# Nanobody substitutions against an Actinomycetes methyltransferase

The target is a methyltransferase from Actinomycetes.

Target sequence: MSNTRQTTSNSHVAPEHHLTGHRWVAMGPAGALGSVHSVEGGFTFKLLTDDGYRGVYPTLDVAQSALYAALLPGSEWPEFREH

Starting nanobody, numbered sequentially along the chain: EVQLVESGGGLVKPGGSLRLSCAASGFTFSSYLMAWFRQAPGKEREFVSAIHSGGRAKYADSVKGRFTISRDNAKNSLYLQMNSLRAEDTAVYYCAAFDVNLIPSDPDESQVWGQGTLVTVSS

Predicted starting complex, target first:
Amino acid sequence: MSNTRQTTSNSHVAPEHHLTGHRWVAMGPAGALGSVHSVEGGFTFKLLTDDGYRGVYPTLDVAQSALYAALLPGSEWPEFREH
Amino acid sequence: EVQLVESGGGLVKPGGSLRLSCAASGFTFSSYLMAWFRQAPGKEREFVSAIHSGGRAKYADSVKGRFTISRDNAKNSLYLQMNSLRAEDTAVYYCAAFDVNLIPSDPDESQVWGQGTLVTVSS
């Protein structure tokens, strides 16, 4: 079994859907940086500068950490505001 | 070829300490978000702690102040120092790695999991 970043092509990305459930906006000093959303199978995130969502992570904590890890070096930890 | 191998689990008395290690191979360790999860008998796997490539860490509320996650990118290793252990910390502990790069990736391939190491906290 391959555990590389590149493997079989048949896995689905998270579907585009309008969640009525929880989302969390990541707030930095100058405003919103991105968001985390509940989806089937876990949580996904998107930076404001992204065209789409990145991955599906097993818990909110991991998704928030993943969003933070994607910010520019030296960024402060965002305030996550639930909506 | 991608592997995460945990070690350091064992039996420890309440109030004791234990240090877990996770050796990584087959990928660029320094660019991944690394994490520890645990699964107690009869429970779902739960988040313990994560540490990003730059060293900033996040902890589950139940372990804050007692557990410390760290990484050594030169050794491709992740660690969890567990202090003030309690019976409820008894679980199989899993090392996990998550790809967070800007390039879109297959969600199923963004995660690598180890096989786990058992920690038992008991008198």
């Amino acid at each position: 079994m391959s555990n590389t970043r590149q493997t079989t092509s048949n896995s689905h990305v998270a579907p585009e859907h309008h969640l009525t459930g929880h989302r969390w906006v990541a707030m930095g000093p100058a405003g919103a940086l991105g968001s985390v959303h509940s989806v089937e199978g876990g949580f996904t995130f998107k930076l404001l500068t992204d065209d789409g969502y990145r991955g599906v992570y097993p818990t909110l904590d991991v998704a928030q950490s993943a969003l933070y890890a994607a910010l520019l070096p030296g960024s402060e930890w965002p305030e996550f505001r639930e909506h | 070829e991608v592997q995460l191998v945990e070690s350091g689990g064992g039996l420890v008395k309440p109030g004791g300490s234990l240090r877990l290690s996770c050796a990584a191979s087959g990928f660029t360790f320094s660019s991944y978000l690394m994490a520890w999860f645990r699964q107690a008998p009869g429970k779902e796997r739960e988040f313990v702690s994560a540490i990003h490539s730059g060293g900033r860490a996040k902890y589950a509320d139940s372990v804050k102040g007692r557990f410390t996650i760290s990484r050594d990118n030169a050794k491709n290793s992740l660690y969890l120092q567990m202090n003030s252990l309690r019976a409820e910390d008894t679980a199989v502990y899993y090392c996990a790695a998550f790809d967070v790069n800007l390039i879109p990736s297959d969600p199923d391939e963004s995660q690598v999991w180890g096989q786990g190491t058992l920690v038992t906290v008991s008198s």

Every structure and binding outcome here is a computed prediction, and none comes from an experiment.

## Step 1: Q111I

With Q111I, the binder is predicted to be looser than the reference, meaning the best design so far, here the starting nanobody. Gln111, in the binder's CDR3 loop, hydrogen-bonds to the backbone of target Val56. An isoleucine side chain cannot make that bond, which may explain the loss, though the variant has no reliable pose to inspect.

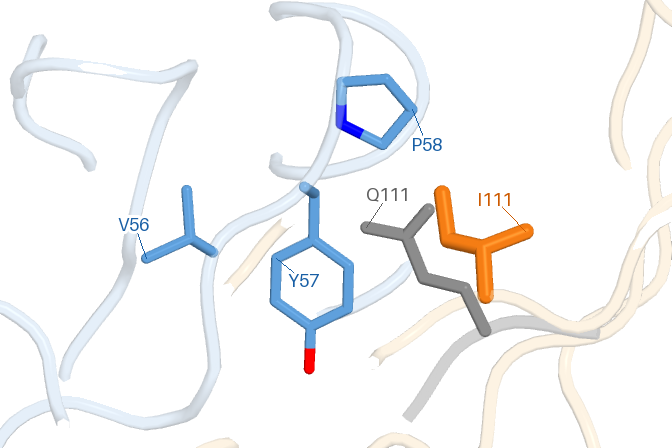
Q111I overlaid on the reference pose, with the old side chain gray, the new one orange, and target Val56, Tyr57 and Pro58 blue. Dashes in these pictures mark polar contacts in a single prediction; the text follows the consensus of the predictions, so the two can differ.

## Step 2: L33N and L102E

The predicted verdict on L33N with L102E is sharply reduced binding. In the reference, CDR1 Leu33 rests against Ser65 and Ala66 of the target helix, while CDR3 Leu102 only grazes target Arg54. Losing nonpolar packing is a plausible cause, but the variant cannot be placed confidently, and neither substitution is isolated.

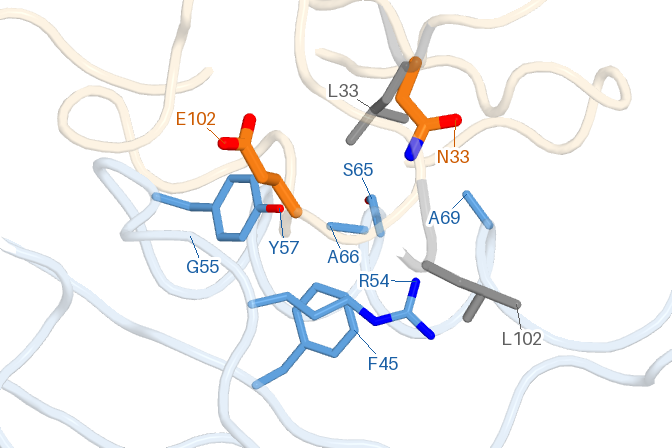
L33N and L102E overlaid on the reference pose, near target Arg54, Ser65 and Ala66.

## Step 3: L33T and V100I

The variant with L33T and V100I is expected to lose much of its affinity. Binder Val100, in CDR3, normally contacts target Ala66 and Ala69 and makes a backbone hydrogen bond to target Arg54. Shortening residue 33 while enlarging residue 100 may spoil the fit against the helix, although no dependable pose confirms this.

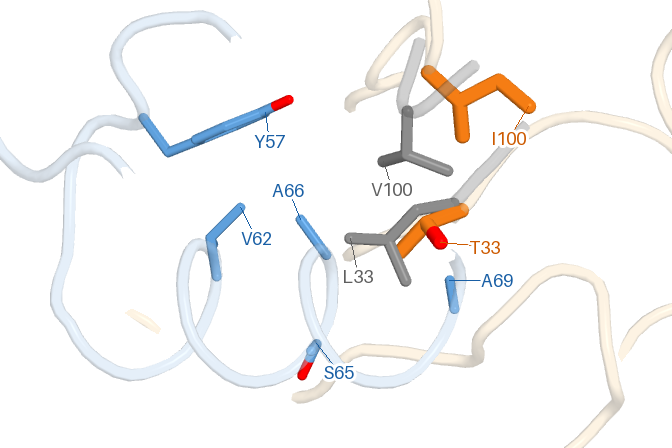
L33T and V100I overlaid on the reference pose, beside target Ser65, Ala66 and Ala69.

## Step 4: S110I

S110I yields a binder modelled to grip the target about as firmly as the reference, which stays. CDR3 Ser110 only brushes target Val56, whereas isoleucine lies against target Tyr57. The pose shifts, however, and binder Pro107 and Gln111 lose their contacts with Val56, so gain and loss may cancel.

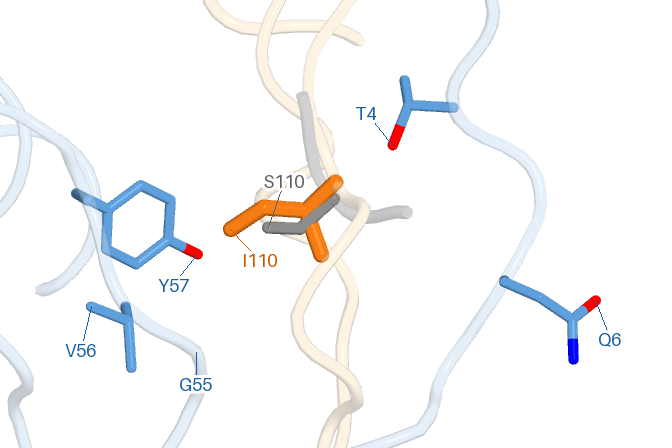
S110I beside target Gly55, Val56 and Tyr57.

## Step 5: L102Y

For the binder carrying L102Y, predicted association is on par with the reference, and the substitution is set aside. The leucine skims target Arg54, and in a shifted pose the tyrosine skims target Arg54 and Gly55. The ring apparently finds little to rest on.

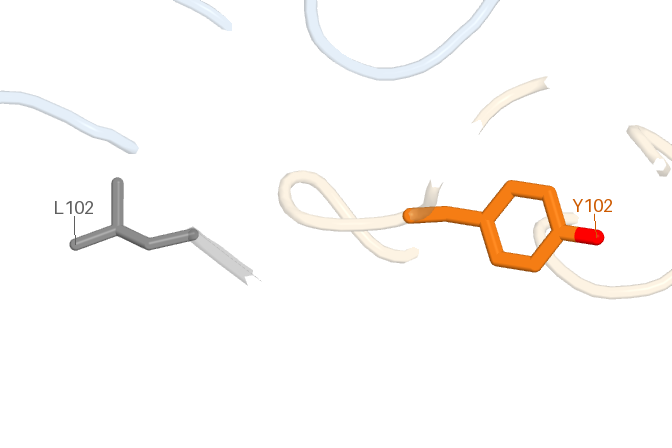
L102Y with the old binder overlaid on the new pose, and no target residue near enough to draw.

## Step 6: Q111F

Q111F is predicted to make the binder far looser than the reference, and it gives no trustworthy pose. Like isoleucine, phenylalanine lacks the amide that bonds to the backbone of target Val56. Its bulky ring may also be harder to accommodate, which would explain the larger penalty.

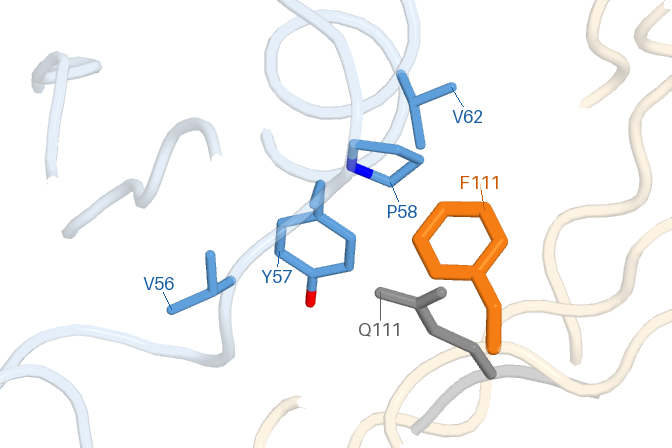
Q111F overlaid on the reference pose, near target Val56, Tyr57, Pro58 and Val62.

## Step 7: S110N

The computed verdict on S110N is improved binding, and this variant becomes the reference. Where serine hardly reaches target Val56, asparagine hydrogen-bonds to target Tyr57. Binder Val100, Ile103 and Pro104 gain packing against target Ala70, Gly52 and Arg54 respectively, although framework Phe37 loses target Thr59. The longer polar side chain seems to help seat CDR3 along the target loop.

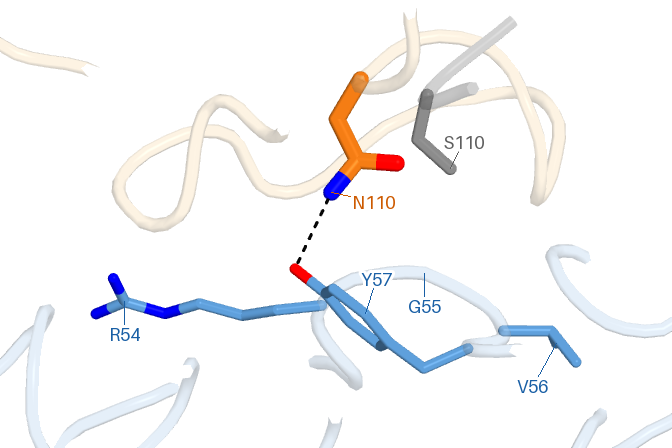
S110N beside target Arg54, Gly55, Val56 and Tyr57.

## Step 8: V100W

The V100W variant is predicted to lose affinity. Tryptophan keeps valine's contacts with target Ala66, Ala69 and Ala70 and reaches target Phe45, but the backbone bond to target Arg54 disappears. Binder Ile103 and Pro104 also lose packing on the target loop. Despite gains elsewhere, including a bond from binder Asn101 to Arg54, the large ring probably unsettles CDR3.

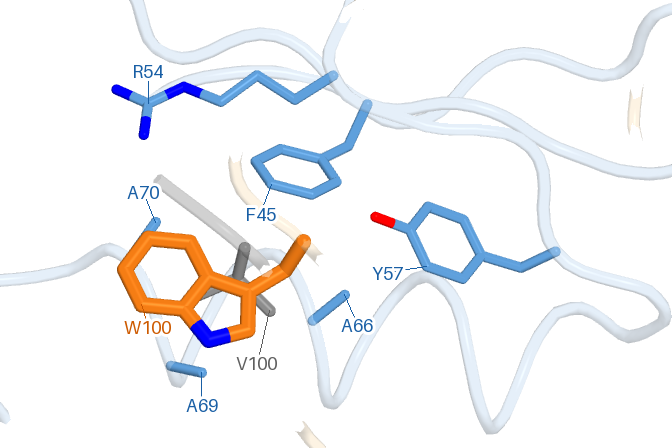
V100W among target Phe45, Arg54, Ala66, Ala69 and Ala70.

## Step 9: P107Q

P107Q gives a binder expected to hold on about as firmly as the reference, so proline stays. CDR3 Pro107 packs against target Val56 and shares a backbone hydrogen bond with it, while glutamine makes only glancing contact. New bonds from binder Asn101 and Asn110 to target Arg54 and Val56, respectively, may compensate.

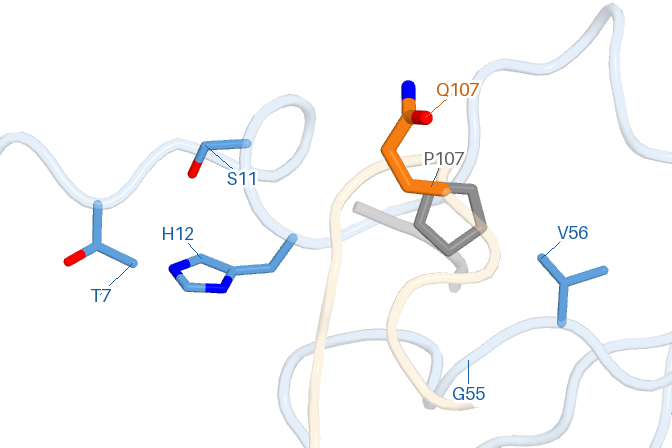
P107Q near target Gly55 and Val56.

## Step 10: N101H and P104G

With N101H and P104G, both in CDR3, predicted association is favored over the reference, and both are carried forward. His101, like asparagine, only grazes target Arg54 and Ala70. Gly104 trades proline's packing on target Arg54 and Gly55 for a backbone-to-backbone bond with target Tyr53.

The pose shifts: binder Pro107 loses its backbone bond, and binder Asn110 switches its bond from target Tyr57 to the Val56 backbone while packing against Gly55. Glycine offers flexibility and a backbone NH that proline lacks, which could help the loops pair, but neither substitution can be credited alone.

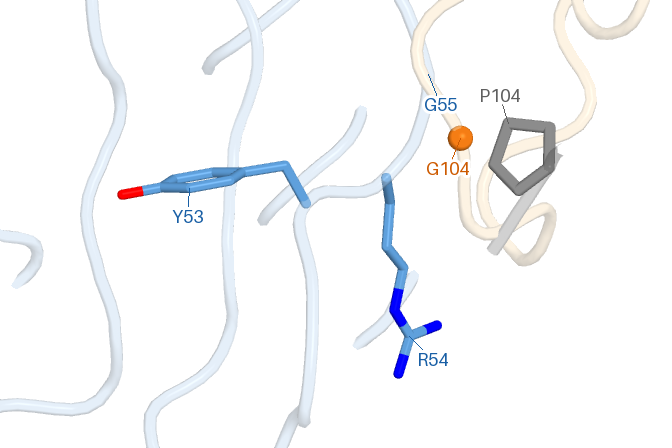
P104G beside target Tyr53, Arg54 and Gly55.

## Step 11: G104S and D106V

G104S with D106V leaves predicted binding level with the reference, and neither is kept. Binder Ser104 retains the backbone bond to target Tyr53 and adds one to Gly55, while binder Asn110 regains target Tyr57. Neither aspartate nor valine at CDR3 position 106 makes lasting contact. The contacts do not explain why the extra bonds bring no benefit.

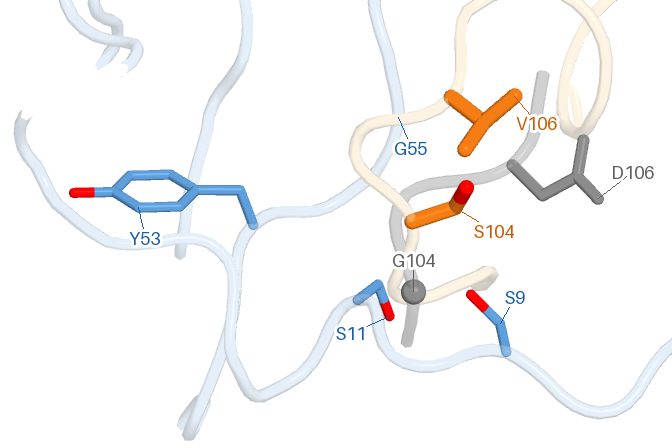
G104S and D106V near target Ser9, Ser11, Tyr53 and Gly55.

## Step 12: N110Q

The modelled verdict on N110Q is essentially unchanged binding, so asparagine remains. Glutamine preserves the contacts with target Gly55 and the Val56 backbone, and adds packing and a hydrogen bond at target Tyr57. Binder Pro107 meanwhile comes off Val56. Either amide appears to suit this site.

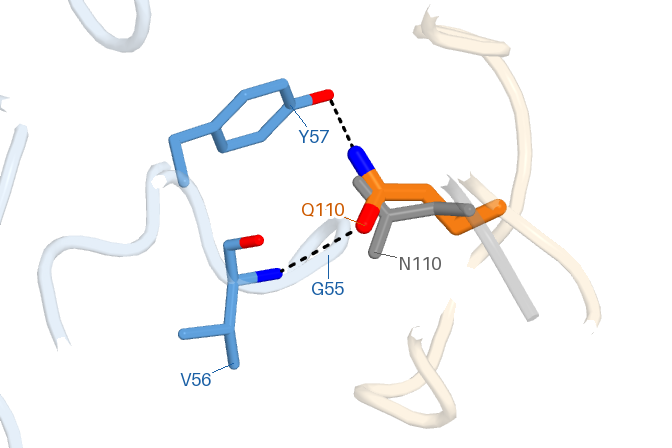
N110Q beside target Gly55, Val56 and Tyr57.

## Step 13: N110G

The N110G variant suffers a large loss of predicted affinity. Without a side chain, the position gives up both target Gly55 and the bond to Val56. The pose shifts, and although binder Phe37 regains target Thr59, binder Phe47, Val100 and Ile103 shed contacts. A side chain here likely steadies the wider interface.

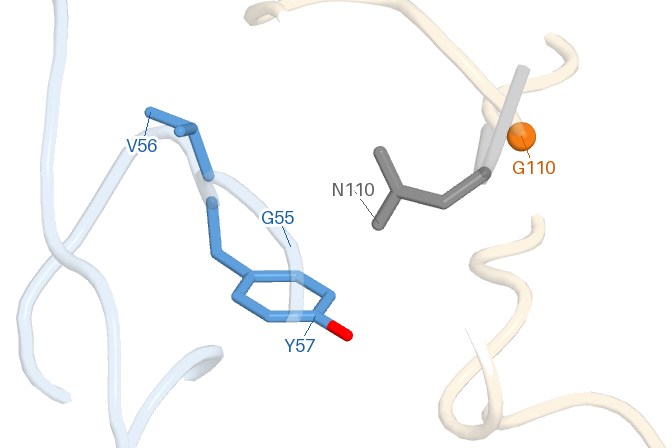
N110G beside target Gly55, Val56 and Tyr57.

## Step 14: L102Y

L102Y yields a binder predicted to grip more firmly, and it becomes the reference. Leucine only brushes target Tyr53, Arg54 and Gly55, whereas tyrosine settles against Gly55 as the pose shifts. Glycine leaves its backbone exposed, a suitable surface for a flat ring. The same substitution is neutral in step 5, so the intervening CDR3 changes probably bring that surface within reach.

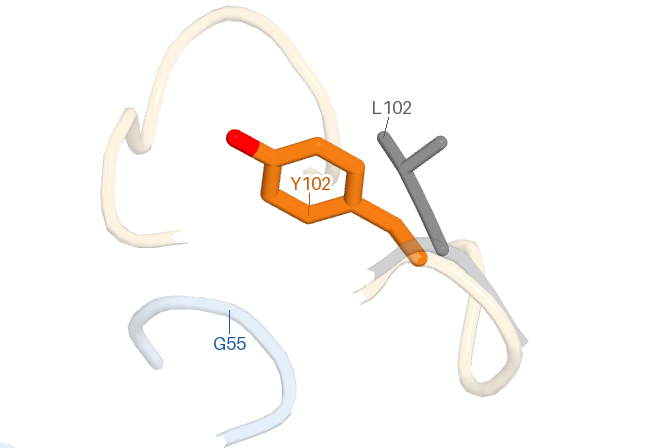
L102Y beside target Gly55.

## Step 15: F98W and P107V

For the binder carrying F98W and P107V, computed association is strongly disfavored relative to the reference. Both CDR3 positions keep their target partners: Tyr57, Pro58 and Val62 for residue 98, and Val56 for residue 107. Yet binder Asp99 loses its backbone bond to Tyr57, and binder Asn110 loses target Gly55 and Val56. Either substitution, or both, may distort the neighboring backbone.

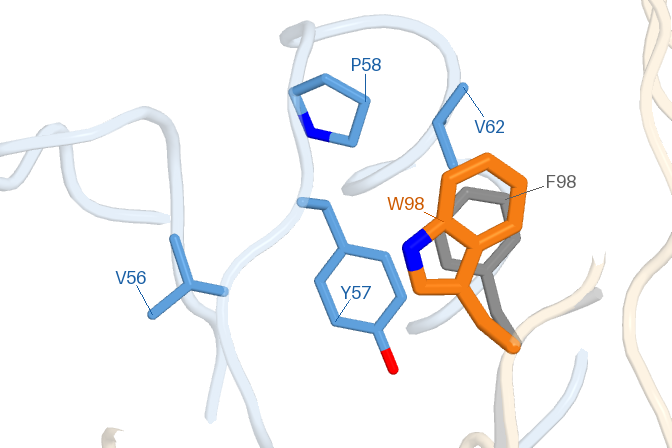
F98W against target Val56, Tyr57, Pro58 and Val62.

## Step 16: L33H and F98L

L33H with F98L is predicted to bind far more loosely than the reference. Binder residue 33 moves from target Ser65 and Ala66 to Ala69, and binder Leu98 fails to reproduce phenylalanine's packing on target Tyr57, Pro58 and Val62. The pose shifts and framework contacts rearrange. The nonpolar center of the interface seems disrupted, though each substitution's share is unknown.

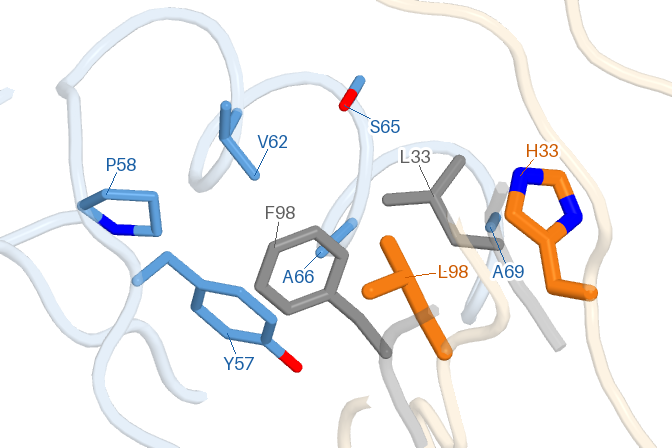
L33H and F98L near target Tyr57, Pro58, Val62, Ser65, Ala66 and Ala69.

## Step 17: K58S

The predicted verdict on K58S is about the same binding, and the reference stands. CDR2 Lys58 forms a salt bridge with target Asp61, bonds to target Gln64 and lies against target Trp77. Serine instead bonds to target Ser65, while binder Arg56 picks up Trp77. These replacements may compensate, or the salt bridge may contribute little.

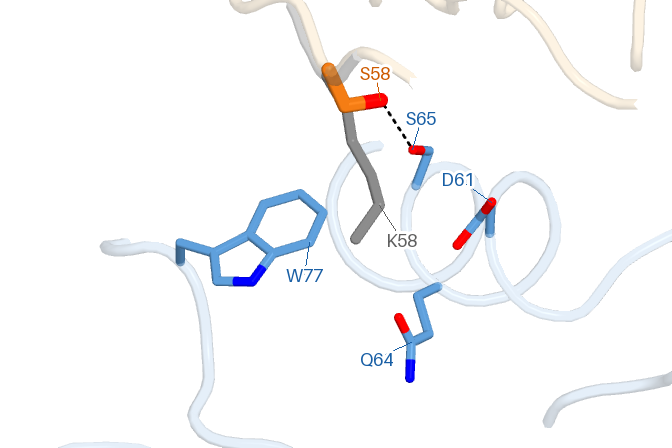
K58S among target Asp61, Gln64, Ser65 and Trp77.

## Step 18: S105Y and Q111E

The variant with S105Y and Q111E is expected to lose a great deal of affinity. CDR3 Ser105 scarcely meets target Val56, while tyrosine reaches target Ala14, Pro15 and Tyr53. However, binder Glu111 loses the bond to the Val56 backbone, and binder Asp99 and Phe47 also lose contacts. Glutamate cannot donate a hydrogen bond as glutamine does, a possible cause consistent with steps 1 and 6, although the tyrosine could contribute.

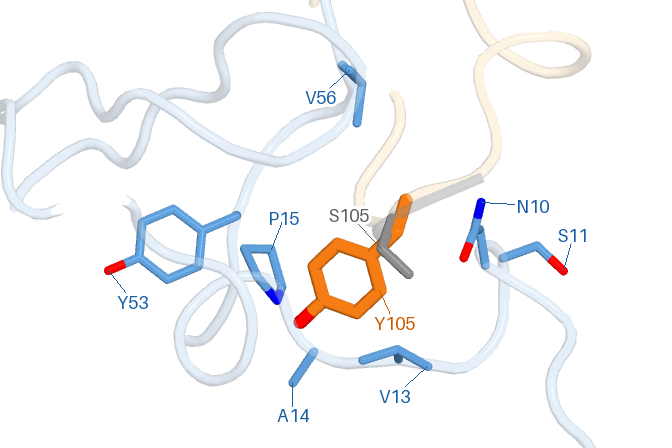
S105Y near target Ala14, Pro15, Tyr53 and Val56.

## Step 19: V100E

V100E produces a binder modelled to grip less firmly than the reference. Glutamate keeps target Ala69 but loses Ala66, Ala70 and the backbone bond to Arg54. Binder Asp99 and Ile103 also release the target loop. A charged group is probably a poor match for this alanine patch.

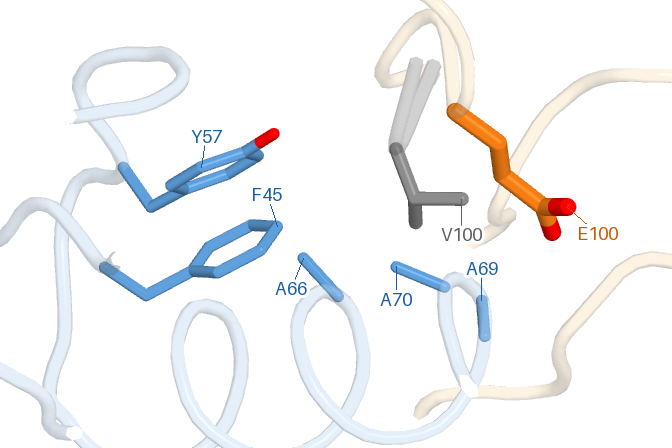
V100E among target Phe45, Tyr57, Ala66, Ala69 and Ala70.

## The resulting design

The best design in the series is the variant from step 14, carrying N101H, L102Y, P104G and S110N. Its predicted binding is far better than that of the starting nanobody, and its interface is modelled with confidence.

Final sequence: EVQLVESGGGLVKPGGSLRLSCAASGFTFSSYLMAWFRQAPGKEREFVSAIHSGGRAKYADSVKGRFTISRDNAKNSLYLQMNSLRAEDTAVYYCAAFDVHYIGSDPDENQVWGQGTLVTVSS

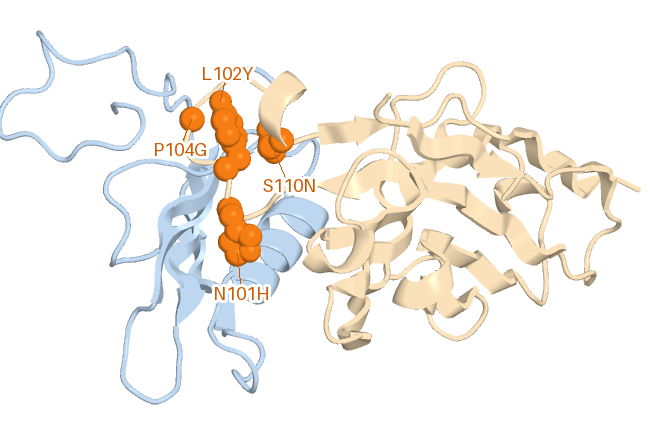
The whole final complex, with the target pale blue, the binder pale orange, and side chains that differ from the start as orange spheres.

## What this target wants from a binder

The predictions favor nonpolar packing on the target helix and the residues just before it. Binder Leu33 covers target Ser65 and Ala66, while binder Phe98, Phe37 and Phe47 surround target Val62. Evidence for keeping Leu33 and Phe98 comes only from paired substitutions, and the framework phenylalanines are untested. At binder position 100, compact valine suits the target's alanine patch better than tryptophan or glutamate.

Along the target loop from Gly52 to Tyr57, the predictions favor a CDR3 that hydrogen-bonds to exposed backbone. That means glutamine at binder position 111, asparagine or glutamine at 110, and a small residue such as glycine or serine at 104. Tyrosine at 102 helps once the other retained substitutions are present. The salt bridge from binder Lys58 appears replaceable.

The predictions argue against hydrophobic replacements for binder Gln111, glycine at 110, and great bulk or negative charge at 100. They also disfavor new contacts that come at the cost of CDR3's close fit along the target loop.